A tryptophan stands in the middle of a mostly helical surface on the GSKIP domain-containing protein from Pichia, its broad ring flanked by a methionine and a run of leucines. That surface is our target, and the binder is a 121-residue nanobody.

Target sequence (possibly one domain of the protein): MSEVFCLKEYQFIVDNYTKLKYLEPLITKIELVKSDHSSSHLKVTWIEQVSERVFVDHEGWYVNPSEKYPTFEALAMKRSGGYHVKWGEALTERLNELDQLESD

Starting nanobody: QVQLVESGGGLVQAGGSLRLSCAASGRISGNGVMGWFRQAPGKEREFVAVVFVADGGTDYAHSVKGRFTISRDNAKNTVYLQMNSLKPEDTAVYYCAVIEFSRSSDIKPYWGQGTQVTVSS

Here is the predicted structure of the unmutated complex.
């Protein structure tokens, strides 16, 4: 997988969790870390206040390269219990918010 | 466009089981979830269970974890909710949903008509 493709996937995730109100509470902080000499990655601070380096390649998303996940969400649910607990509620709150806005 | 048809609701005694089905027609985006939400009278709609289209990962509301199981038949574009150990507080209209996540970073929900589940004590 080319570095350009990986950077696009990283940037997509950063944009989602920094620009969408319903996703922002699921992760404390997320940054794209670009490197000239090694693999770029995401630095993700989970709501448990633990930071990890998150990578993507052709096999998926990972913190540990021996355990890869097909989606960032699948990884996040495994790495952060708080993310897992809150995800469905956040989605539901967004859905109910959209219904309220359409009625106005 | 996606159209959804639920079935399998009904009246059941507490402790019993029901299996809901939702058949989806149309193209299902790989970037999204399929699942179930429910709404009891006088309450807001709440999350029950979803399956991620891309990888089959699942997520459940805390109140149903261990009692309900979501599954998907990819060949038929059908999602199922097996509901065991039902309680009166599970009484609600259950809505099937397909929720697409766009790359512009918002959601587009598609809803079924709902199926009533009533759990008598």
């Amino acid at each position: 997988m080319s570095e350009v493709f990986c950077l696009k996937e990283y940037q997509f995730i950063v944009d989602n969790y920094t620009k969408l109100k319903y996703l922002e509470p699921l992760i404390t902080k997320i940054e794209l870390v670009k490197s000239d000499h090694s693999s770029s990655h995401l630095k993700v601070t989970w709501i448990e206040q633990v930071s990890e380096r998150v990578f993507v390649d052709h096999e998926g998303w990972y913190v540990n390269p021996s355990e890869k996940y097909p989606t960032f969400e699948a990884l996040a649910m495994k790495r952060s219990g708080g993310y897992h607990v809150k995800w469905g509620e956040a989605l539901t709150e967004r859905l109910n918010e959209l219904d309220q806005l359409e009625s106005d | 466009q996606v159209q959804l048809v639920e079935s399998g609701g009904g009246l059941v005694q507490a402790g019993g089981s029901l299996r809901l089905s939702c058949a989806a027609s149309g193209r299902i985006s790989g970037n999204g979830v399929m699942g179930w939400f429910r709404q009891a009278p006088g309450k807001e709609r709440e999350f029950v269970a979803v399956v991620f289209v891309a990888d089959g990962g699942t997520d459940y509301a805390h109140s149903v974890k261990g009692r309900f199981t979501i599954s998907r038949d990819n060949a038929k574009n059908t999602v199922y909710l097996q509901m065991n150990s039902l309680k009166p507080e599970d009484t609600a209209v259950y809505y099937c949903a397909v929720i697409e996540f766009s790359r512009s970073s918002d959601i587009k929900p598609y809803w079924g008509q709902g199926t009533q589940v009533t759990v008598s004590s």

Every structure and outcome here is a computed prediction, with nothing measured at the bench. Residues are numbered sequentially along each chain, not by an antibody scheme.

The tryptophan is the target's Trp87, and at the outset the nanobody meets it with Val33 in CDR1, Val50 and Phe52 in CDR2, and Phe101 in CDR3. More of CDR3, helped by the framework, covers the target's Leu91 and Leu95. Each mutant is compared with the template, meaning the best design so far.

Is predicted binding worse or better with p.Ile99Val + p.Ile107Tyr?

Result: Worse. In the template, both CDR3 isoleucines lie against the target's Leu91 and Leu95, with Ile107 also reaching Arg94 and Leu98. The mutant cannot be placed reliably on the target. Shortening one side chain and swelling the other may spoil the fit, though either could be responsible.

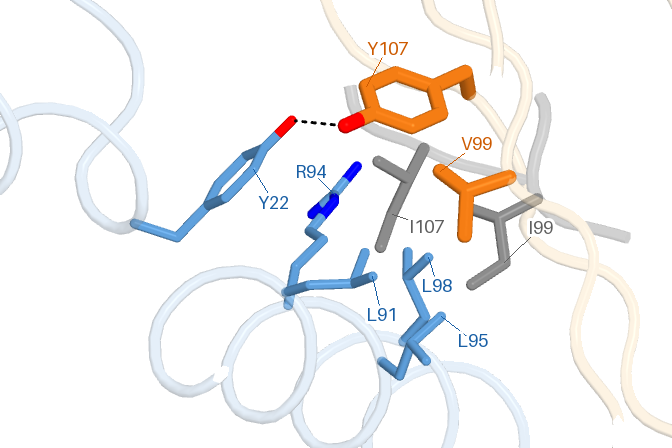
p.Ile99Val + p.Ile107Tyr near the target's Leu91, Arg94 and Leu95, with old side chains in gray, new ones in orange and target residues in blue. The close-ups each come from a single predicted structure, whose polar contacts are dashed; the discussion ignores those that don't recur across predictions.

Would p.Asn31Arg + p.Val33Thr be worth keeping?

Result: No, predicted binding declines. In CDR1, Asn31 has no consistent partner, while Val33 touches the target's Trp87. The mutant's position is uncertain. Threonine might put an unwelcome hydroxyl beside the ring, but the long, charged arginine is a suspect too.

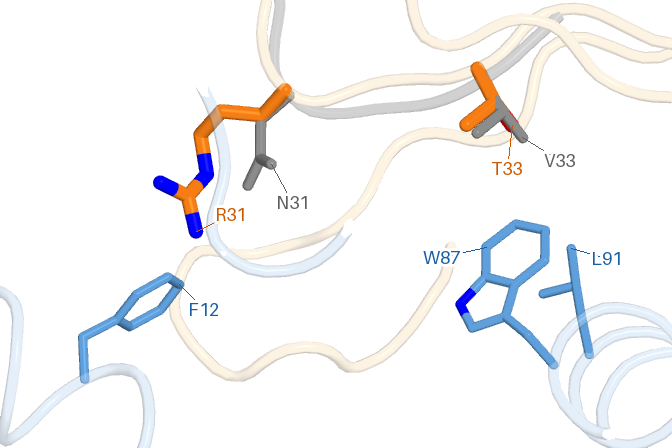
p.Asn31Arg + p.Val33Thr laid onto the template's pose, with the target's Phe12, Trp87 and Leu91.

Is the binder improved by p.Val50Asp + p.Pro109Met?

Result: It appears not; predicted binding worsens sharply, and no dependable arrangement emerges. The template's Val50 sits against the target's Trp87, and its CDR3 Pro109 against Leu95. Burying an aspartate's charge is probably costly, and methionine gives up proline's rigidity.

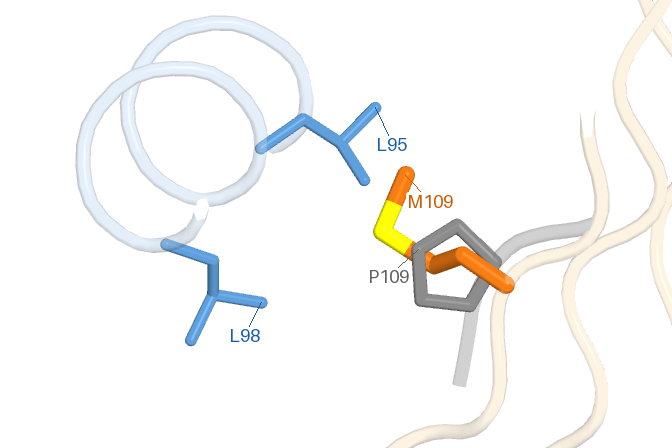
p.Pro109Met laid onto the template's pose, beside the target's Leu95 and Leu98.

How does p.Val33Ile + p.Asp55Ser bind compared with the template?

Result: More weakly, by prediction. Val33 borders the target's Trp87, and Asp55 in CDR2 rests on the target's Pro70. Both substitutions are modest, yet the mutant has no trustworthy pose, and the contacts do not explain why.

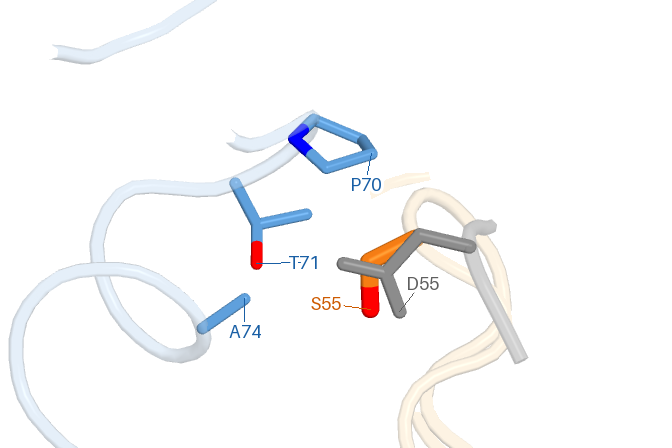
p.Asp55Ser near the target's Pro70, Thr71 and Ala74.

What does p.Pro109Lys do to target engagement?

Result: Engagement is predicted to be far weaker, with no settled placement. This time Pro109 changes alone, so the loss belongs to it. Its compact ring meets the target's Leu95 and restrains the CDR3 backbone. Lysine, like the earlier methionine, is long and flexible, and probably does neither job well.

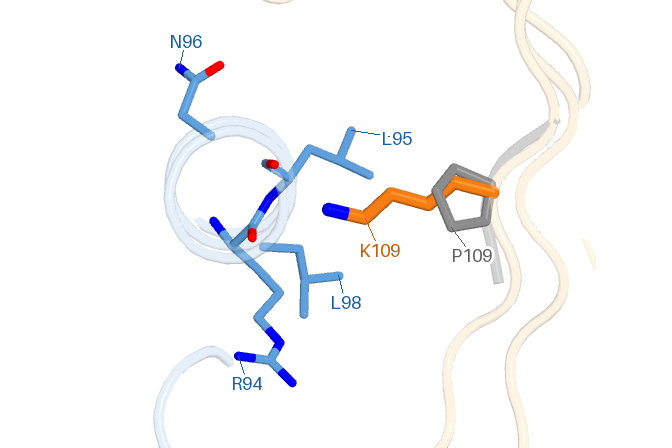
p.Pro109Lys laid onto the template's pose, near the target's Arg94, Leu95, Asn96 and Leu98.

Does p.Phe52Tyr + p.Phe101Gly make binding worse or better?

Result: Much worse, in the prediction. Both phenylalanines contact the target's Trp87, and Phe52 also touches Glu73 and Met77. One gains a hydroxyl while the other loses its whole side chain, and the complex becomes poorly defined. Disturbing the aromatic cover on Trp87 is a plausible cause.

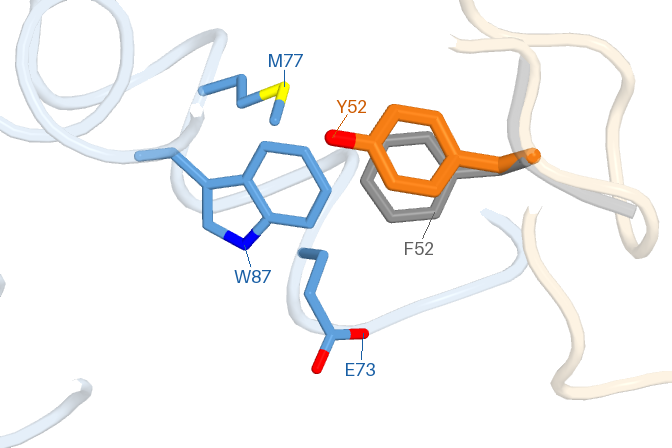
p.Phe52Tyr laid onto the template's pose, with the target's Glu73, Met77 and Trp87.

If p.Asp59Leu + p.Ser105Gly were adopted, would it be worth keeping?

Result: Yes, predicted binding improves. In CDR2, Asp59 touched the target's Met77 and hydrogen-bonded to His84. Leucine gives up that bond but nestles against Met77, His84 and Trp87, largely nonpolar company that should suit it. In CDR3, Ser105 bonded to the target's Asn16 and touched Leu20, whereas glycine makes a backbone hydrogen bond to Tyr22.

Val50 loses contact with the target's Trp87, and Phe52 with Glu73, but the pair comes out ahead. Both substitutions enter the template.

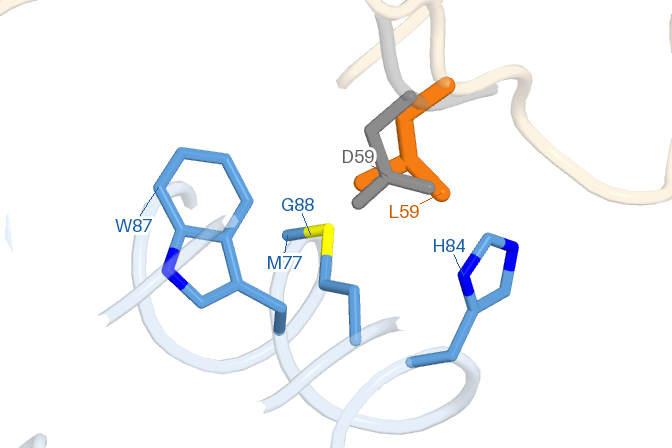
p.Asp59Leu among the target's Met77, His84, Trp87 and Gly88.

Does p.Asp106Phe improve the binder?

Result: It appears not; predicted binding is about the same. Asp106 in CDR3 began with a salt bridge to the target's Arg94, but in this template it only grazes Arg94 and Leu20. Phenylalanine finds no lasting partner, so little seems lost or gained. The aspartate stays.

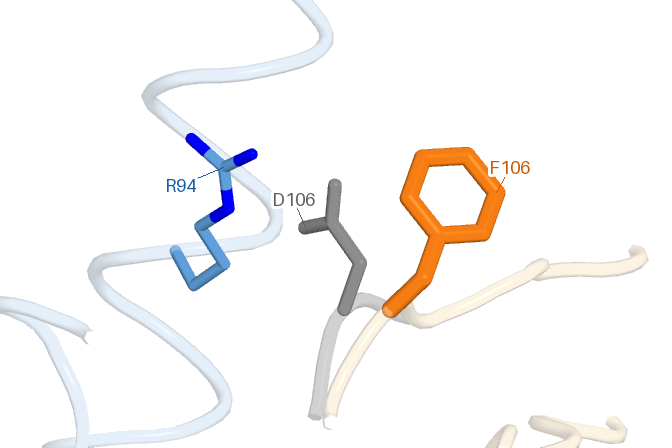
p.Asp106Phe beside the target's Arg94.

Compared with the template, how does p.Ala54Ile bind?

Result: It is predicted to bind more tightly. Ala54 in CDR2 touches only the target's Pro70, while isoleucine spans Pro70 and Thr71. The larger branched side chain probably buries more of this target loop. With no other change to share the credit, Ile54 joins the template.

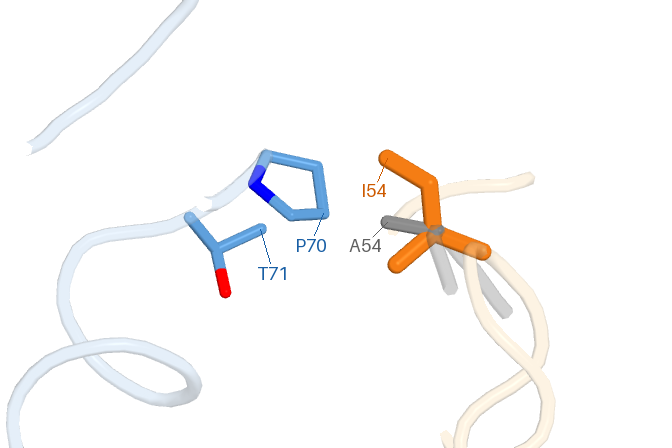
p.Ala54Ile against the target's Pro70 and Thr71.

What follows for engagement from p.Asp55Thr + p.Ser104Glu?

Result: Probably stronger engagement, as modelled. Thr55 keeps aspartate's contact with the target's Pro70, without the charge. In CDR3, Ser104 only brushed the target's Asn16 and Leu20, and the longer glutamate reaches Phe12. Elsewhere, the binder's Asn31 gains a hydrogen bond to Glu73, and its Phe101 slips off Leu91. The gain cannot be assigned to either substitution, and both are carried forward.

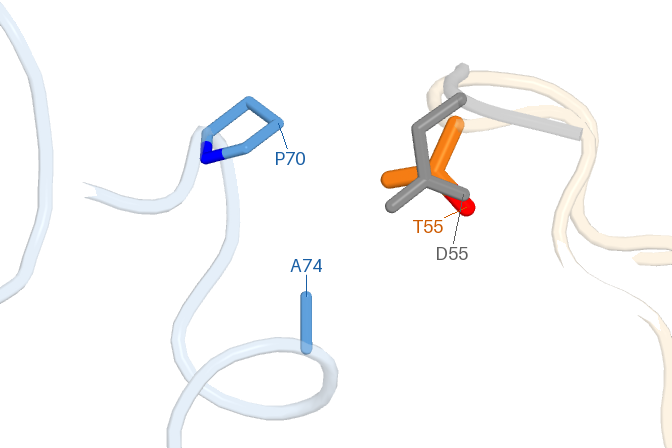
p.Asp55Thr near the target's Pro70 and Ala74.

Is binding worse or better with p.Phe52Leu + p.Gly105Ala?

Result: Far worse, according to the prediction. Phe52 bridges the target's Met77 and Trp87, but leucine reaches only Met77. Gly105 now makes backbone hydrogen bonds to the target's Asn16 and Tyr22, and alanine loses both, perhaps because even a methyl group crowds the loop.

The binder's Asn31, Arg45 and Thr55 also lose contacts, with Glu73, Asn96 and Pro70 respectively. A restored salt bridge from its Asp106 to Arg94 does not compensate.

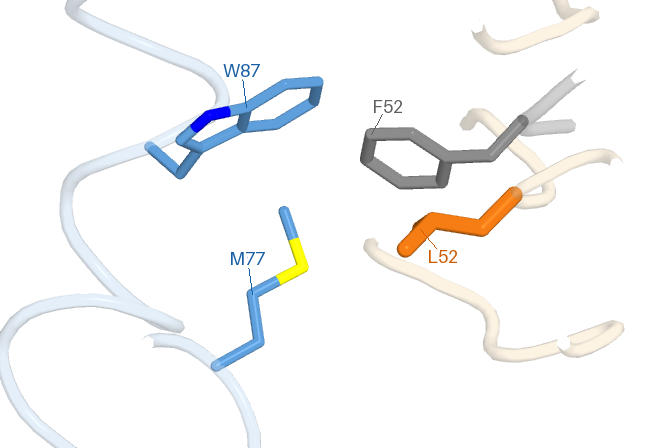
p.Phe52Leu beside the target's Met77 and Trp87.

Would p.Phe52Glu + p.Ile99Met be worth adopting?

Result: No, predicted binding falls steeply, leaving no credible pose. Glutamate puts a charge where a ring lay against the target's Met77 and Trp87. Methionine stays hydrophobic but lacks the branched shape that Ile99 presents to the target's Leu91 and Leu95. Either could hurt.

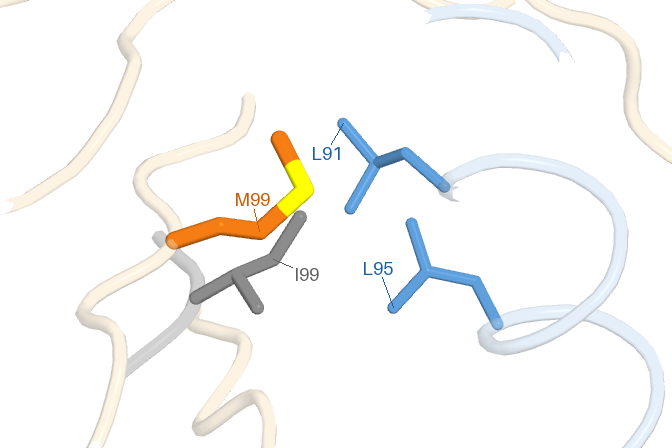
p.Ile99Met near the target's Leu91 and Leu95.

Is the binder improved by p.Phe52Arg?

Result: It appears not; predicted binding is much worse, and the placement is unreliable. Arginine can stack on a tryptophan, yet here it cannot stand in for Phe52 against the target's Met77 and Trp87. Taken with the other mutants at this position, this lone substitution suggests a preference for a plain, nonpolar ring.

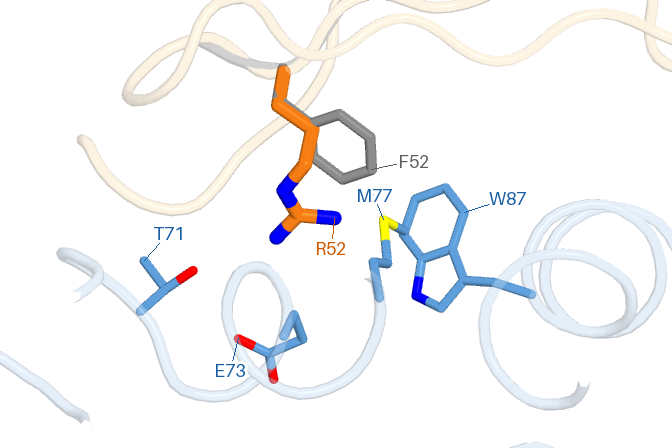
p.Phe52Arg with the target's Thr71, Glu73, Met77 and Trp87.

How does p.Ile99Val + p.Pro109Leu compare with the template?

Result: Its predicted binding is far weaker, with no well-defined complex. Ile99 contacts the target's Leu91 and Leu95, and Pro109 shares Leu95. Both replacements are hydrophobic, so greasiness alone seems insufficient here. Side-chain shape or proline's hold on the loop may matter more.

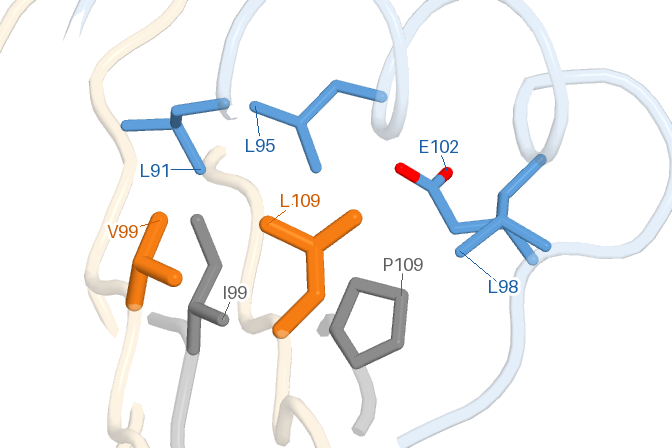
p.Ile99Val + p.Pro109Leu near the target's Leu91, Leu95 and Leu98.

What is the consequence of p.Val33Trp + p.Glu104Asn for engagement?

Result: Stronger engagement is predicted. Val33 touched only the target's Trp87, whereas Trp33 spreads across Met77, Trp87 and Leu91. Asn104 gives up glutamate's contact with the target's Phe12 and merely skims Asn16 and Leu20. The broad new ring, reaching farther than threonine or isoleucine could, is the likelier contributor, though it is not tested alone.

The binder's Asn31 also gains a hydrogen bond to Thr71. In its framework, Glu44 bonds to the target's Asn96 as Arg45 lets go of Leu95 and Asn96. Both substitutions join the template.

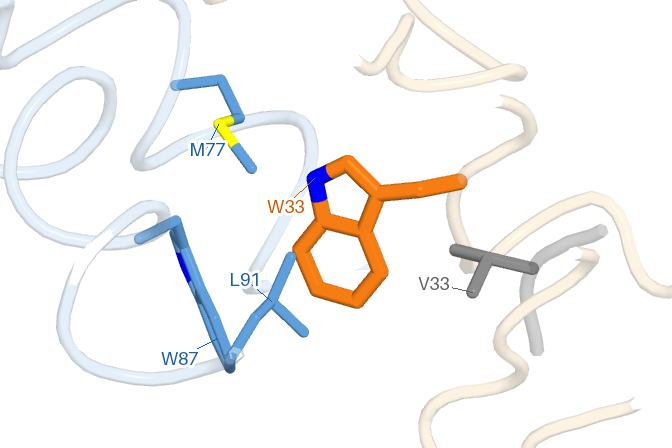
p.Val33Trp against the target's Met77, Trp87 and Leu91.

Is binding better or worse with p.Asn104Trp + p.Gly105Arg?

Result: Much worse, by prediction, and the mutant cannot be positioned with confidence. Asn104 makes only glancing contact, but Gly105 brings the backbone close enough to bond with the target's Asn16 and Tyr22. Two bulky side chains may prevent that approach. The template stands.

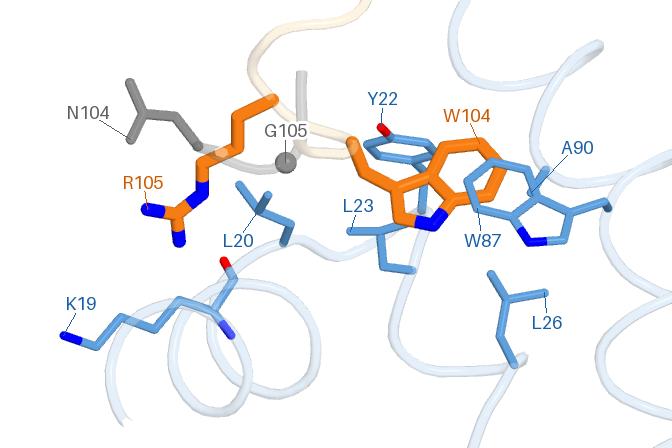
p.Asn104Trp + p.Gly105Arg laid onto the template's pose, near the target's Leu20, Tyr22, Leu23 and Trp87.

The best design overall carries p.Val33Trp + p.Ala54Ile + p.Asp55Thr + p.Asp59Leu + p.Ser104Asn + p.Ser105Gly. It is predicted to bind far better than the starting nanobody, with a confidently modelled interface.

Its sequence: QVQLVESGGGLVQAGGSLRLSCAASGRISGNGWMGWFRQAPGKEREFVAVVFVITGGTLYAHSVKGRFTISRDNAKNTVYLQMNSLKPEDTAVYYCAVIEFSRNGDIKPYWGQGTQVTVSS

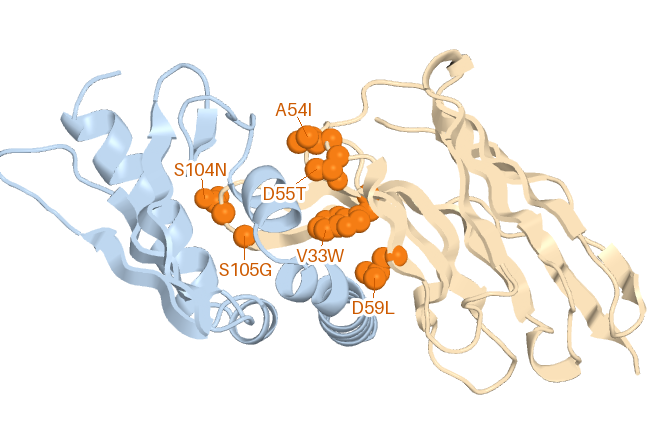
The whole final complex, with the target in pale blue, the binder in pale orange and side chains that differ from the start as orange spheres.

So what does this target want? The predictions favor generous nonpolar cover over its Met77, Trp87 and Leu91. In the best design, the binder's Trp33 spans all three, Leu59 and Phe101 adjoin Trp87, and Phe52 lies against Glu73, Ala74 and Met77. Nearby, the branched Ile54 covers the target's Pro70 and Thr71, with uncharged Thr55 alongside.

Along the target's Leu91 and Leu95, the predictions favor keeping the binder's Pro109 and its isoleucines at 99 and 107, though the isoleucines were only ever changed in pairs with another substitution. Framework Phe37 and Trp111 complete the cover on Leu95.

Polar contacts belong around this core. The binder's Asn31 bonds to Thr71 and Glu73, its Arg103 pairs with Glu9, and its tiny Gly105 offers backbone bonds to Asn16 and Tyr22. Its Asp106 pairs with Arg94, but looked replaceable when tested.

The predictions argue against putting charge into the nonpolar core, replacing Phe52 or Pro109, and adding bulk at binder position 105. Extra size looks useful where it reaches more nonpolar target surface, as at binder positions 33 and 54.